# A helical minibinder against a bacterial glyoxalase-family protein

A phenylalanine ends the target's chain, and two helices of the starting binder gather around its ring. The target is a bacterial glyoxalase/bleomycin resistance protein/dioxygenase, and the binder is a three-helix design of 67 residues. All structures and binding effects described here are computed predictions, not measurements.

Target sequence: MELGQFSVGLKVKDIIKSKEFYETLGFIIDPKCGSIADKWLVLEKGTTVIGLFEGMFEANILTFNPPDVRAIEKHLKDNGIAFDTPTQGDSGPTHCVLKDPDDNSIMFDQF

Starting binder: DEEELDRLIKYALELIEELKEDPDNDELVFRIFMLAYKLYKENGDSEEVEKVLEKVREAFRERMKRR

Predicted complex (target, then binder):
């Protein structure tokens, strides 16, 4: 079962401070996706992708971009897991959202 | 693959239109964000992708004005 590319969306209080912090760790800002003025940024280092969002989200979110989100959803439902947002339709791009046991949000988003 | 790129571009434009109709949808914002990132990283030299990225930036700006 392939989970796909992992990324995390972080709710931040001060996007400039957060940008500087992650740049110290060697993250590079994606120059085409977002801006400080728009209050969102994409940072990357190797395969690690972090989105910084000031004022856009209430909580952090873990994300995966799987090739087959419906297979993941079925597997989790068969194991008794509930979803906050189920997939839609029988085919094509869709997503789902659930919480882990500690109420951390997880999105599986098929392009 | 040009077919896959065309599909992803159409999908991104669809999500942008959905966001205009549902501007409070935080899940949709993150879906658009990661799709835009994928498009840029895989096809950043494409003029068509650059136009899509401009539409994403504009859509997020418009959303921020409404909030």
């Amino acid at each position: 079962m392939e989970l796909g590319q992992f990324s995390v969306g972080l709710k931040v209080k001060d996007i400039i401070k957060s940008k500087e912090f992650y740049e110290t760790l060697g993250f590079i800002i994606d120059p085409k996706c977002g801006s400080i003025a728009d209050k969102w940024l994409v940072l990357e280092k190797g395969t690690t992708v972090i989105g910084l969002f000031e004022g856009m989200f209430e909580a952090n979110i873990l994300t995966f971009n799987p090739p087959d989100v419906r297979a993941i959803e079925k597997h989790l439902k068969d194991n008794g897991i509930a979803f906050d947002t189920p997939t839609q339709g029988d085919s094509g791009p869709t997503h789902c959202v659930l919480k882990d046991p500690d109420d951390n949000s997880i999105m599986f988003d098929q392009f | 693959d040009e077919e896959e790129l065309d599909r992803l571009i159409k999908y991104a434009l669809e999500l942008i239109e959905e966001l205009k109709e549902d501007p409070d949808n935080d899940e949709l914002v993150f879906r658009i964000f990661m799709l835009a990132y994928k498009l840029y990283k895989e096809n950043g030299d494409s003029e068509e992708v650059e136009k899509v990225l401009e539409k994403v930036r504009e859509a997020f700006r418009e959303r921020m004005k409404r909030r």

Helix 2 of the binder lies across the target's strands, helix 1 meets the terminal F111, and helix 3 runs past target K32, W40 and M56. Each trial modifies the current lead, the best design up to that point. Residues belong to the binder unless marked as the target's.

## Trial 1: F30I/M34G

In helix 2, F30 rests on target F53, F57 and I61, and M34 on target S7 and F111. Evaluated for its effect on binding, the pair is predicted to be favorable, and it becomes the current lead.

I30 gives up target F53 and reaches M107, while G34 only grazes target F111. Less bulk may let the helix settle against the strands, though neither change can be credited alone.

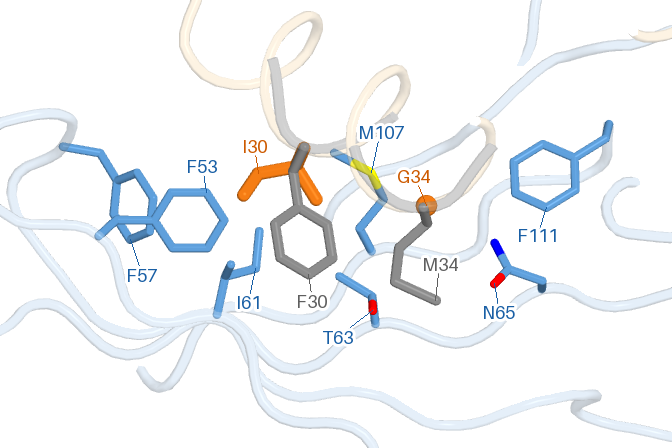
F30I/M34G near target F53, F57, I61, M107 and F111, with old side chains gray, new ones orange and target residues blue. Here and below, any dashes link polar atoms that lie close in one sampled model; the text goes by what most predictions agree on, which may be fewer bonds.

## Trial 2: F60L/M64W

In helix 3, F60 contacts target W40 and M56, and M64 contacts target M56. With these changes, affinity is expected to stay put, so the lead stands.

L60 holds only target W40, while W64 spans target K39 and M56. The larger residue may make up for the smaller.

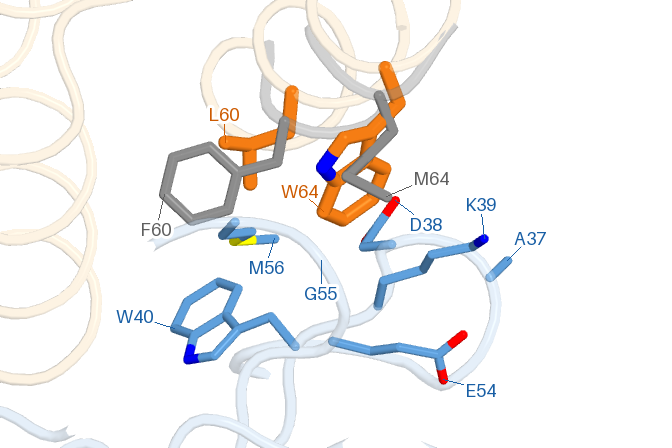
F60L/M64W beside target K39, W40 and M56.

## Trial 3: L35R/Y37M

L35 lies against target F111. Y37 covers target V42 and V49 and hydrogen-bonds to target E44. After both changes, the binder is predicted to bind more loosely, and neither is kept.

R35 gains a salt bridge to target D109 and a hydrogen bond to the Q110 backbone. However, M37 cannot bond to target E44, and Y11 leaves target F111. The new polar contacts apparently do not repay those losses.

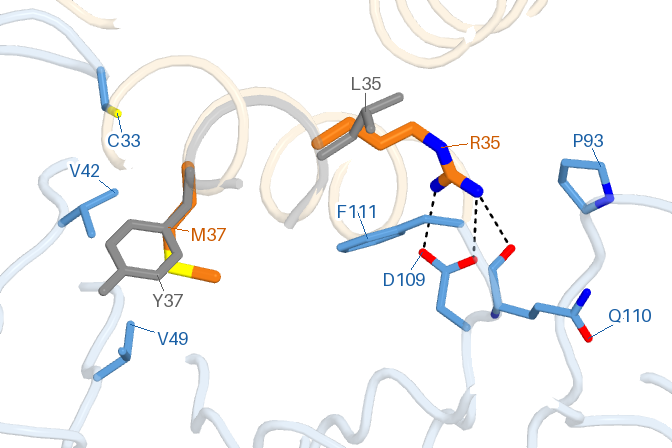
L35R/Y37M with target V42, V49, D109, Q110 and F111.

## Trial 4: R7Y/M64V

R7, in helix 1, hydrogen-bonds to the backbone of target F111, and M64 touches target M56. The variant's predicted binding underperforms the current lead, which stays.

Y7 keeps the bond and adds packing, and V64 touches target K39 and M56, so the contacts do not explain the decline. Arginine's charge may suit the target's terminal carboxylate, or valine may be a poor fit for a helix.

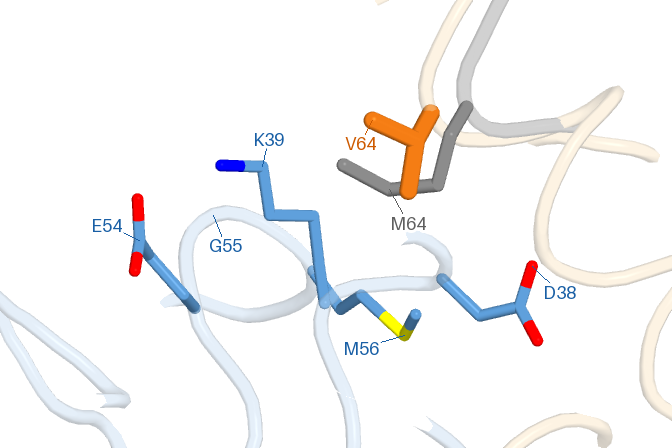
M64V near target D38, K39 and M56.

## Trial 5: Y11I/Y37N

Y11 sits against target P93 and F111, and Y37 against target V42, E44 and V49. Relative to the current lead, the changes make an equivalent binder in the model, and they are not adopted.

I11 keeps the same partners. N37 still touches both valines and bonds to target E44, although K41 loses its salt bridge there. Neither position seems to require an aromatic ring.

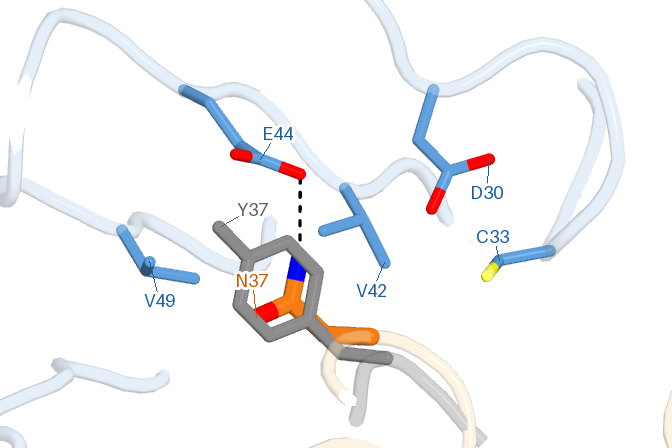
Y37N facing target V42, E44 and V49.

## Trial 6: R31L/A36M

R31 lies along target H95 and M107 and forms a salt bridge with target D109. A36 scarcely reaches target C33. With this pair, the binder is expected to end up binding worse, and the lead is unchanged.

L31 retains the packing without the salt bridge, and M36 gains nothing at the interface. The lost charge, leucine's branched shape or the added bulk at 36 could each be responsible.

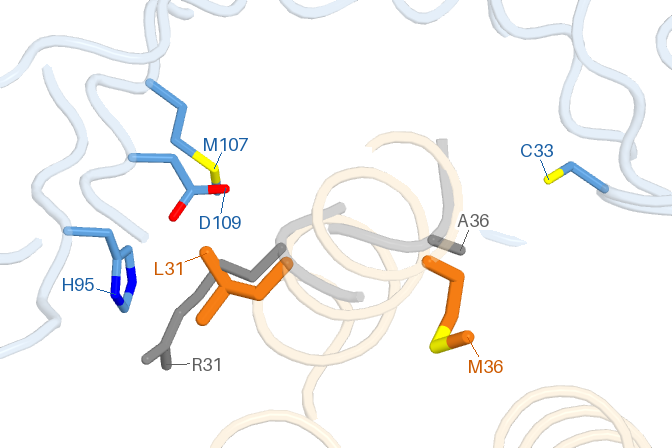
R31L/A36M with target C33, H95, M107 and D109.

## Trial 7: E27F/E50Q

E27 hydrogen-bonds to target T85 and H95 and touches target V97 and M107. E50, in helix 3, pairs with target K32. The computed call on binding is neutral, so the lead remains.

F27 trades the hydrogen bonds for packing against target I61, V97, S105 and M107, while Q50 has no lasting contact. This partly hydrophobic patch seems to accept either chemistry.

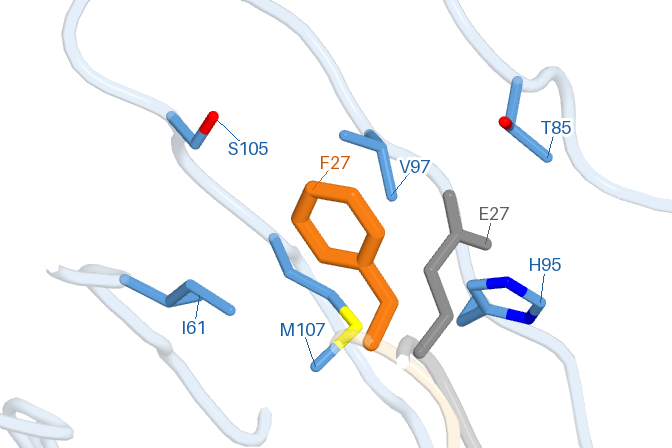
E27F among target I61, T85, H95, V97, S105 and M107.

## Trial 8: F33T/L35I

F33 covers target W40, V42, G51 and F53, and L35 adjoins target F111. Given these changes, predicted affinity holds steady, and neither is carried forward.

T33 still meets target W40 and F53, and I35 stays on target F111. The ring's extra reach at 33 may therefore contribute little.

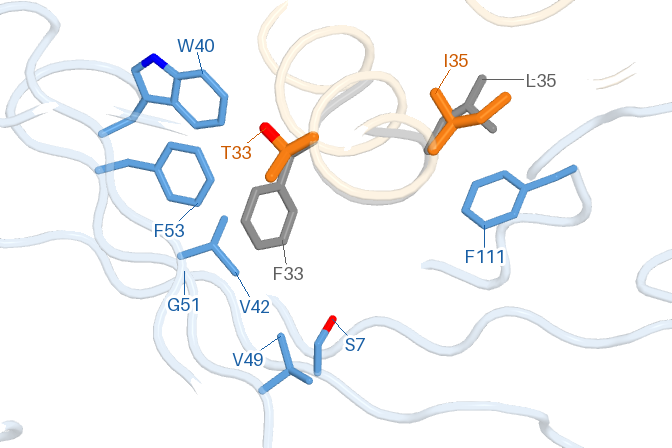
F33T/L35I with target W40, V42, G51, F53 and F111.

## Trial 9: E50W/R63V

E50 forms a salt bridge with target K32, and R63 hydrogen-bonds to the backbone of target M56. After the changes, the binder is expected to bind as before, leaving the lead in place.

W50 leans on target K32, and R67 takes over the bond to target M56. Together with trial 7, this suggests that the E50 salt bridge is dispensable.

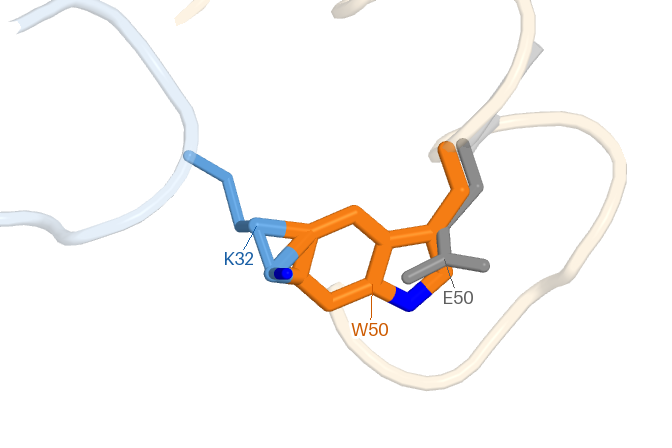
E50W next to target K32.

## Trial 10: E27D/R31M

E27 bonds to target T85 and H95, and R31, a helical turn away, pairs with target D109. The variant's modelled binding parallels the current lead, which is retained.

D27 keeps the bond to target H95, and M31 packs against target H95, M107 and D109. The salt bridge is gone here too, so its loss alone is a doubtful explanation for trial 6. A long, flexible chain may matter more than charge.

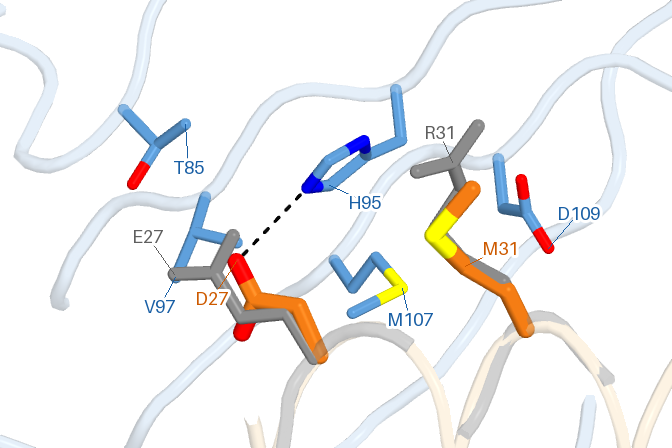
E27D/R31M with target T85, H95, M107 and D109.

## Trial 11: L8P/F33Y

L8, in helix 1, touches target F111, and F33 lies over target W40, V42, G51 and F53. Relative to the current lead, the pair is predicted to make a far poorer binder, and it is dropped.

Y33 keeps its neighbors and adds a hydrogen bond to target S7. P8 loses target F111, R7 loses its bond there, and the R31 salt bridge breaks. Proline probably distorts helix 1, though a cost from the tyrosine cannot be excluded.

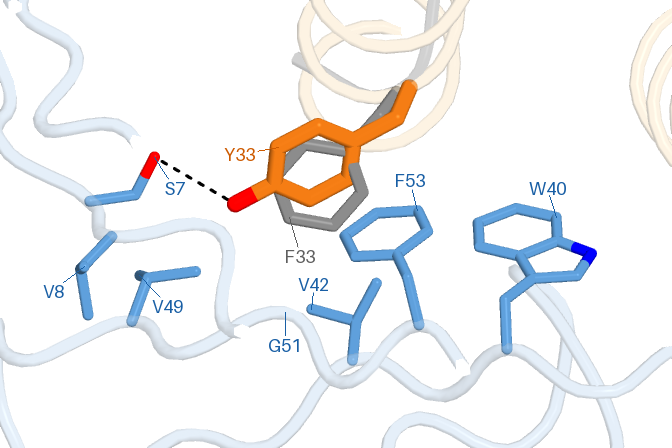
F33Y with target S7, W40, V42, G51 and F53.

## Trial 12: V29A/F33I

V29 only brushes target F53 and M56, while F33 spreads across target W40, V42, G51 and F53. With these changes, the binder is predicted to end up binding better, and this becomes the current lead.

A29 and I33 both reach target F57, and I33 keeps target W40 and F53. Smaller hydrophobic side chains may nest more closely among these rings, although the shares of the two changes are unknown.

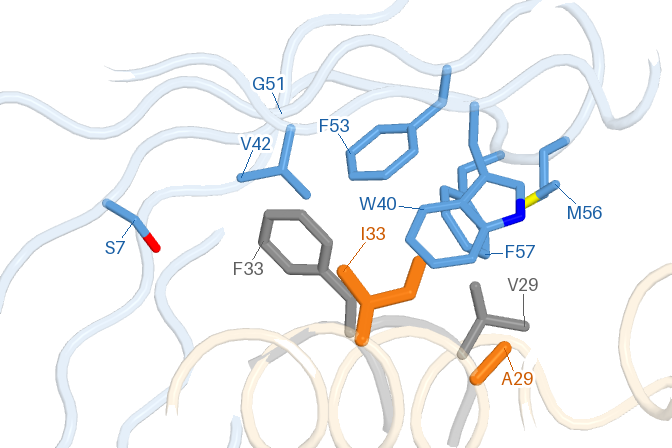
V29A/F33I beside target W40, F53, M56 and F57.

## Trial 13: D26E/M64R

D26, early in helix 2, touches target F57, and M64 now lies against target D38 and K39. The predicted effect on binding is neutral, so the lead carries on.

R64 forms a salt bridge with target D38 and bonds to the backbone of target A37. E26 keeps target F57 but approaches the like charge of target E58. The effects may cancel, or both may be small.

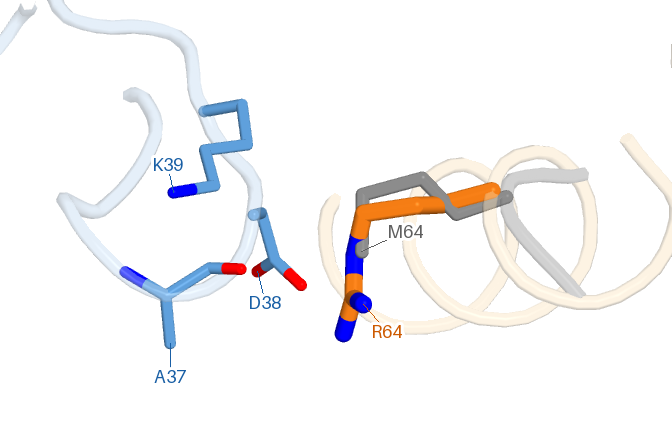
M64R near target A37, D38 and K39.

## Trial 14: D26E/R57M

D26 contacts target F57, and R57, in helix 3, hydrogen-bonds to the backbone of target K32. In this case computed affinity remains level, and the changes are set aside.

E26 again nears target E58. M57 replaces the hydrogen bond with packing on target C33, G34 and W40, which may be a roughly even trade.

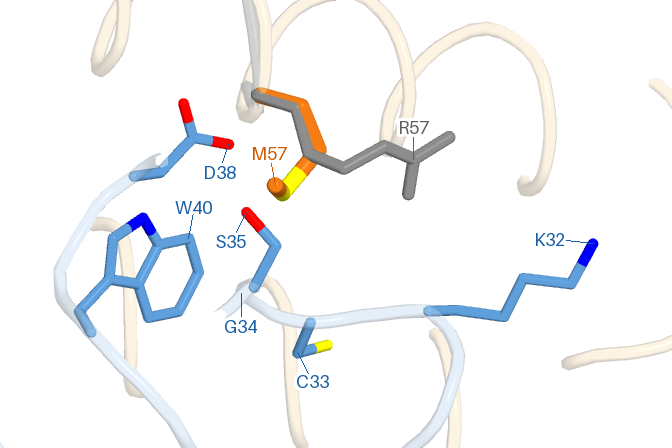
R57M alongside target K32, C33, G34 and W40.

## Trial 15: R31F/R61K

R31 lies on target H95 and M107 and pairs with target D109, while R61 pairs with target D38. After these changes, the binder is predicted to bind much more loosely, and the lead is kept.

Both salt bridges disappear. F31 spreads to target T94, Q110 and F111, while Y11 loses target F111 and E27 loses target M107. The rigid ring may displace its neighbors, but the lost bridge at 61 could also matter.

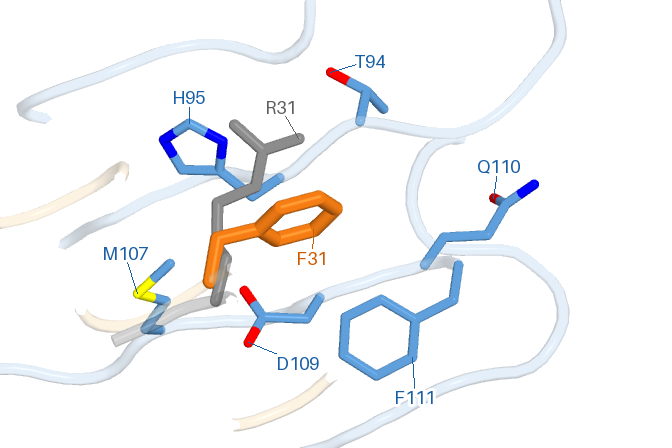
R31F among target T94, H95, M107, D109, Q110 and F111.

## Trial 16: I30T/L35A

I30 contacts target F57, I61 and M107, and L35 contacts target F111. The variant's predicted binding falls far short of the current lead, so it is not taken up.

T30 loses target F57 and brings a hydroxyl to a hydrophobic patch. A35 still touches target F111, but has less surface to offer. Weaker hydrophobic packing at one or both sites is the likely cause.

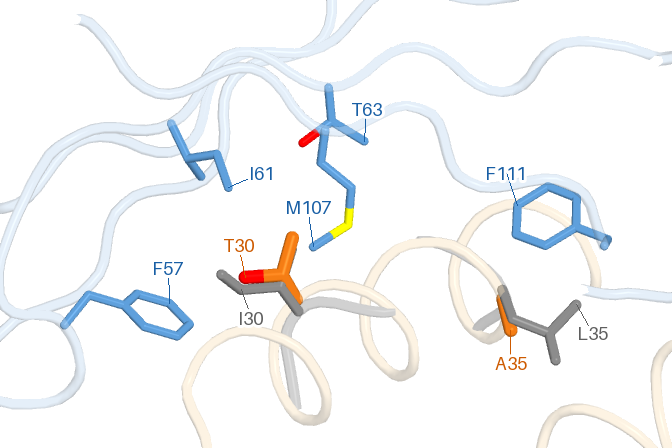
I30T/L35A with target F57, I61, M107 and F111.

## Trial 17: Y11F/L53W

Y11 rests on target P93 and F111, and L53, in helix 3, on target K32. Relative to the current lead, these changes yield a much poorer predicted binder, and both are discarded.

F11 keeps its partners, and W53 extends to target C33 and W40. Elsewhere, I33 loses target F57, E27 loses target T85 and Y40 loses target P31. Since position 11 tolerates isoleucine in trial 5, the likelier cause is tryptophan's bulk shifting the binder.

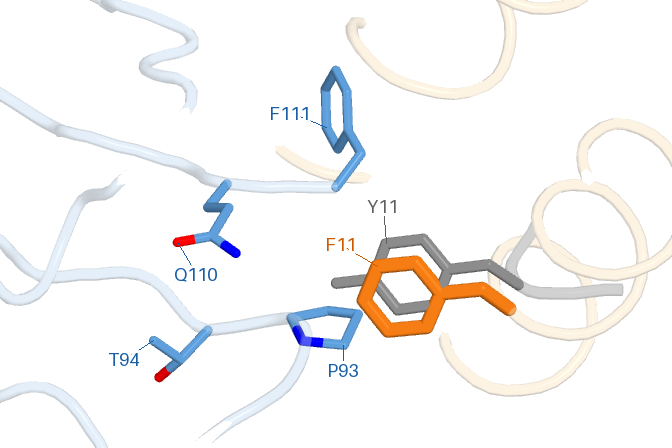
Y11F near target P93, T94, Q110 and F111.

## The best design

The best design comes from trial 12 and carries V29A/F30I/F33I/M34G. It is predicted to bind far better than the start, and its interface is modelled with confidence.

Final binder: DEEELDRLIKYALELIEELKEDPDNDELAIRIIGLAYKLYKENGDSEEVEKVLEKVREAFRERMKRR

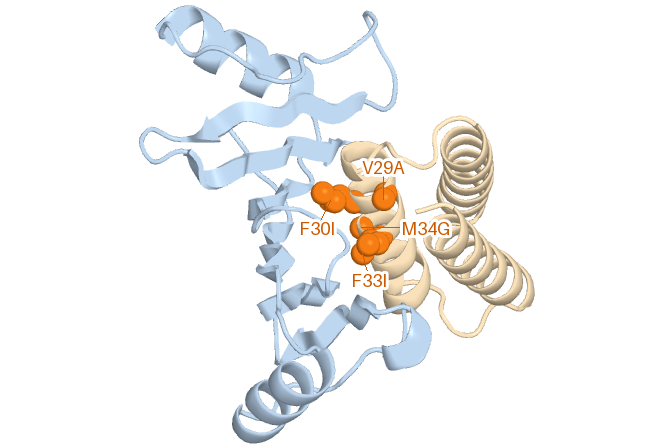
The final complex, with the target pale blue, the binder pale orange and side chains that differ from the start as orange spheres.

## What this target wants

The predictions favor a compact, hydrophobic face on helix 2: isoleucine at 30 and 33 against target W40, F53, F57, I61 and M107, with small residues at 29 and 34. Target F111 is best served by leucine or isoleucine at 35, a sizable side chain at 11, and R7 bonding to its backbone. Position 31 appears to suit a long, flexible residue such as arginine or methionine, and 37 one that can hydrogen-bond to target E44. Positions 26, 27, 50, 57, 60 and 63 look more tolerant.

The predictions argue against proline in helix 1, a ring at 31, tryptophan at 53, and a polar residue at 30 combined with a trimmed one at 35. They also support keeping R61 paired with target D38. Every trial alters two positions, so these assignments remain inferences, but overall, close fit seems to count for more in predicted binding than added contacts.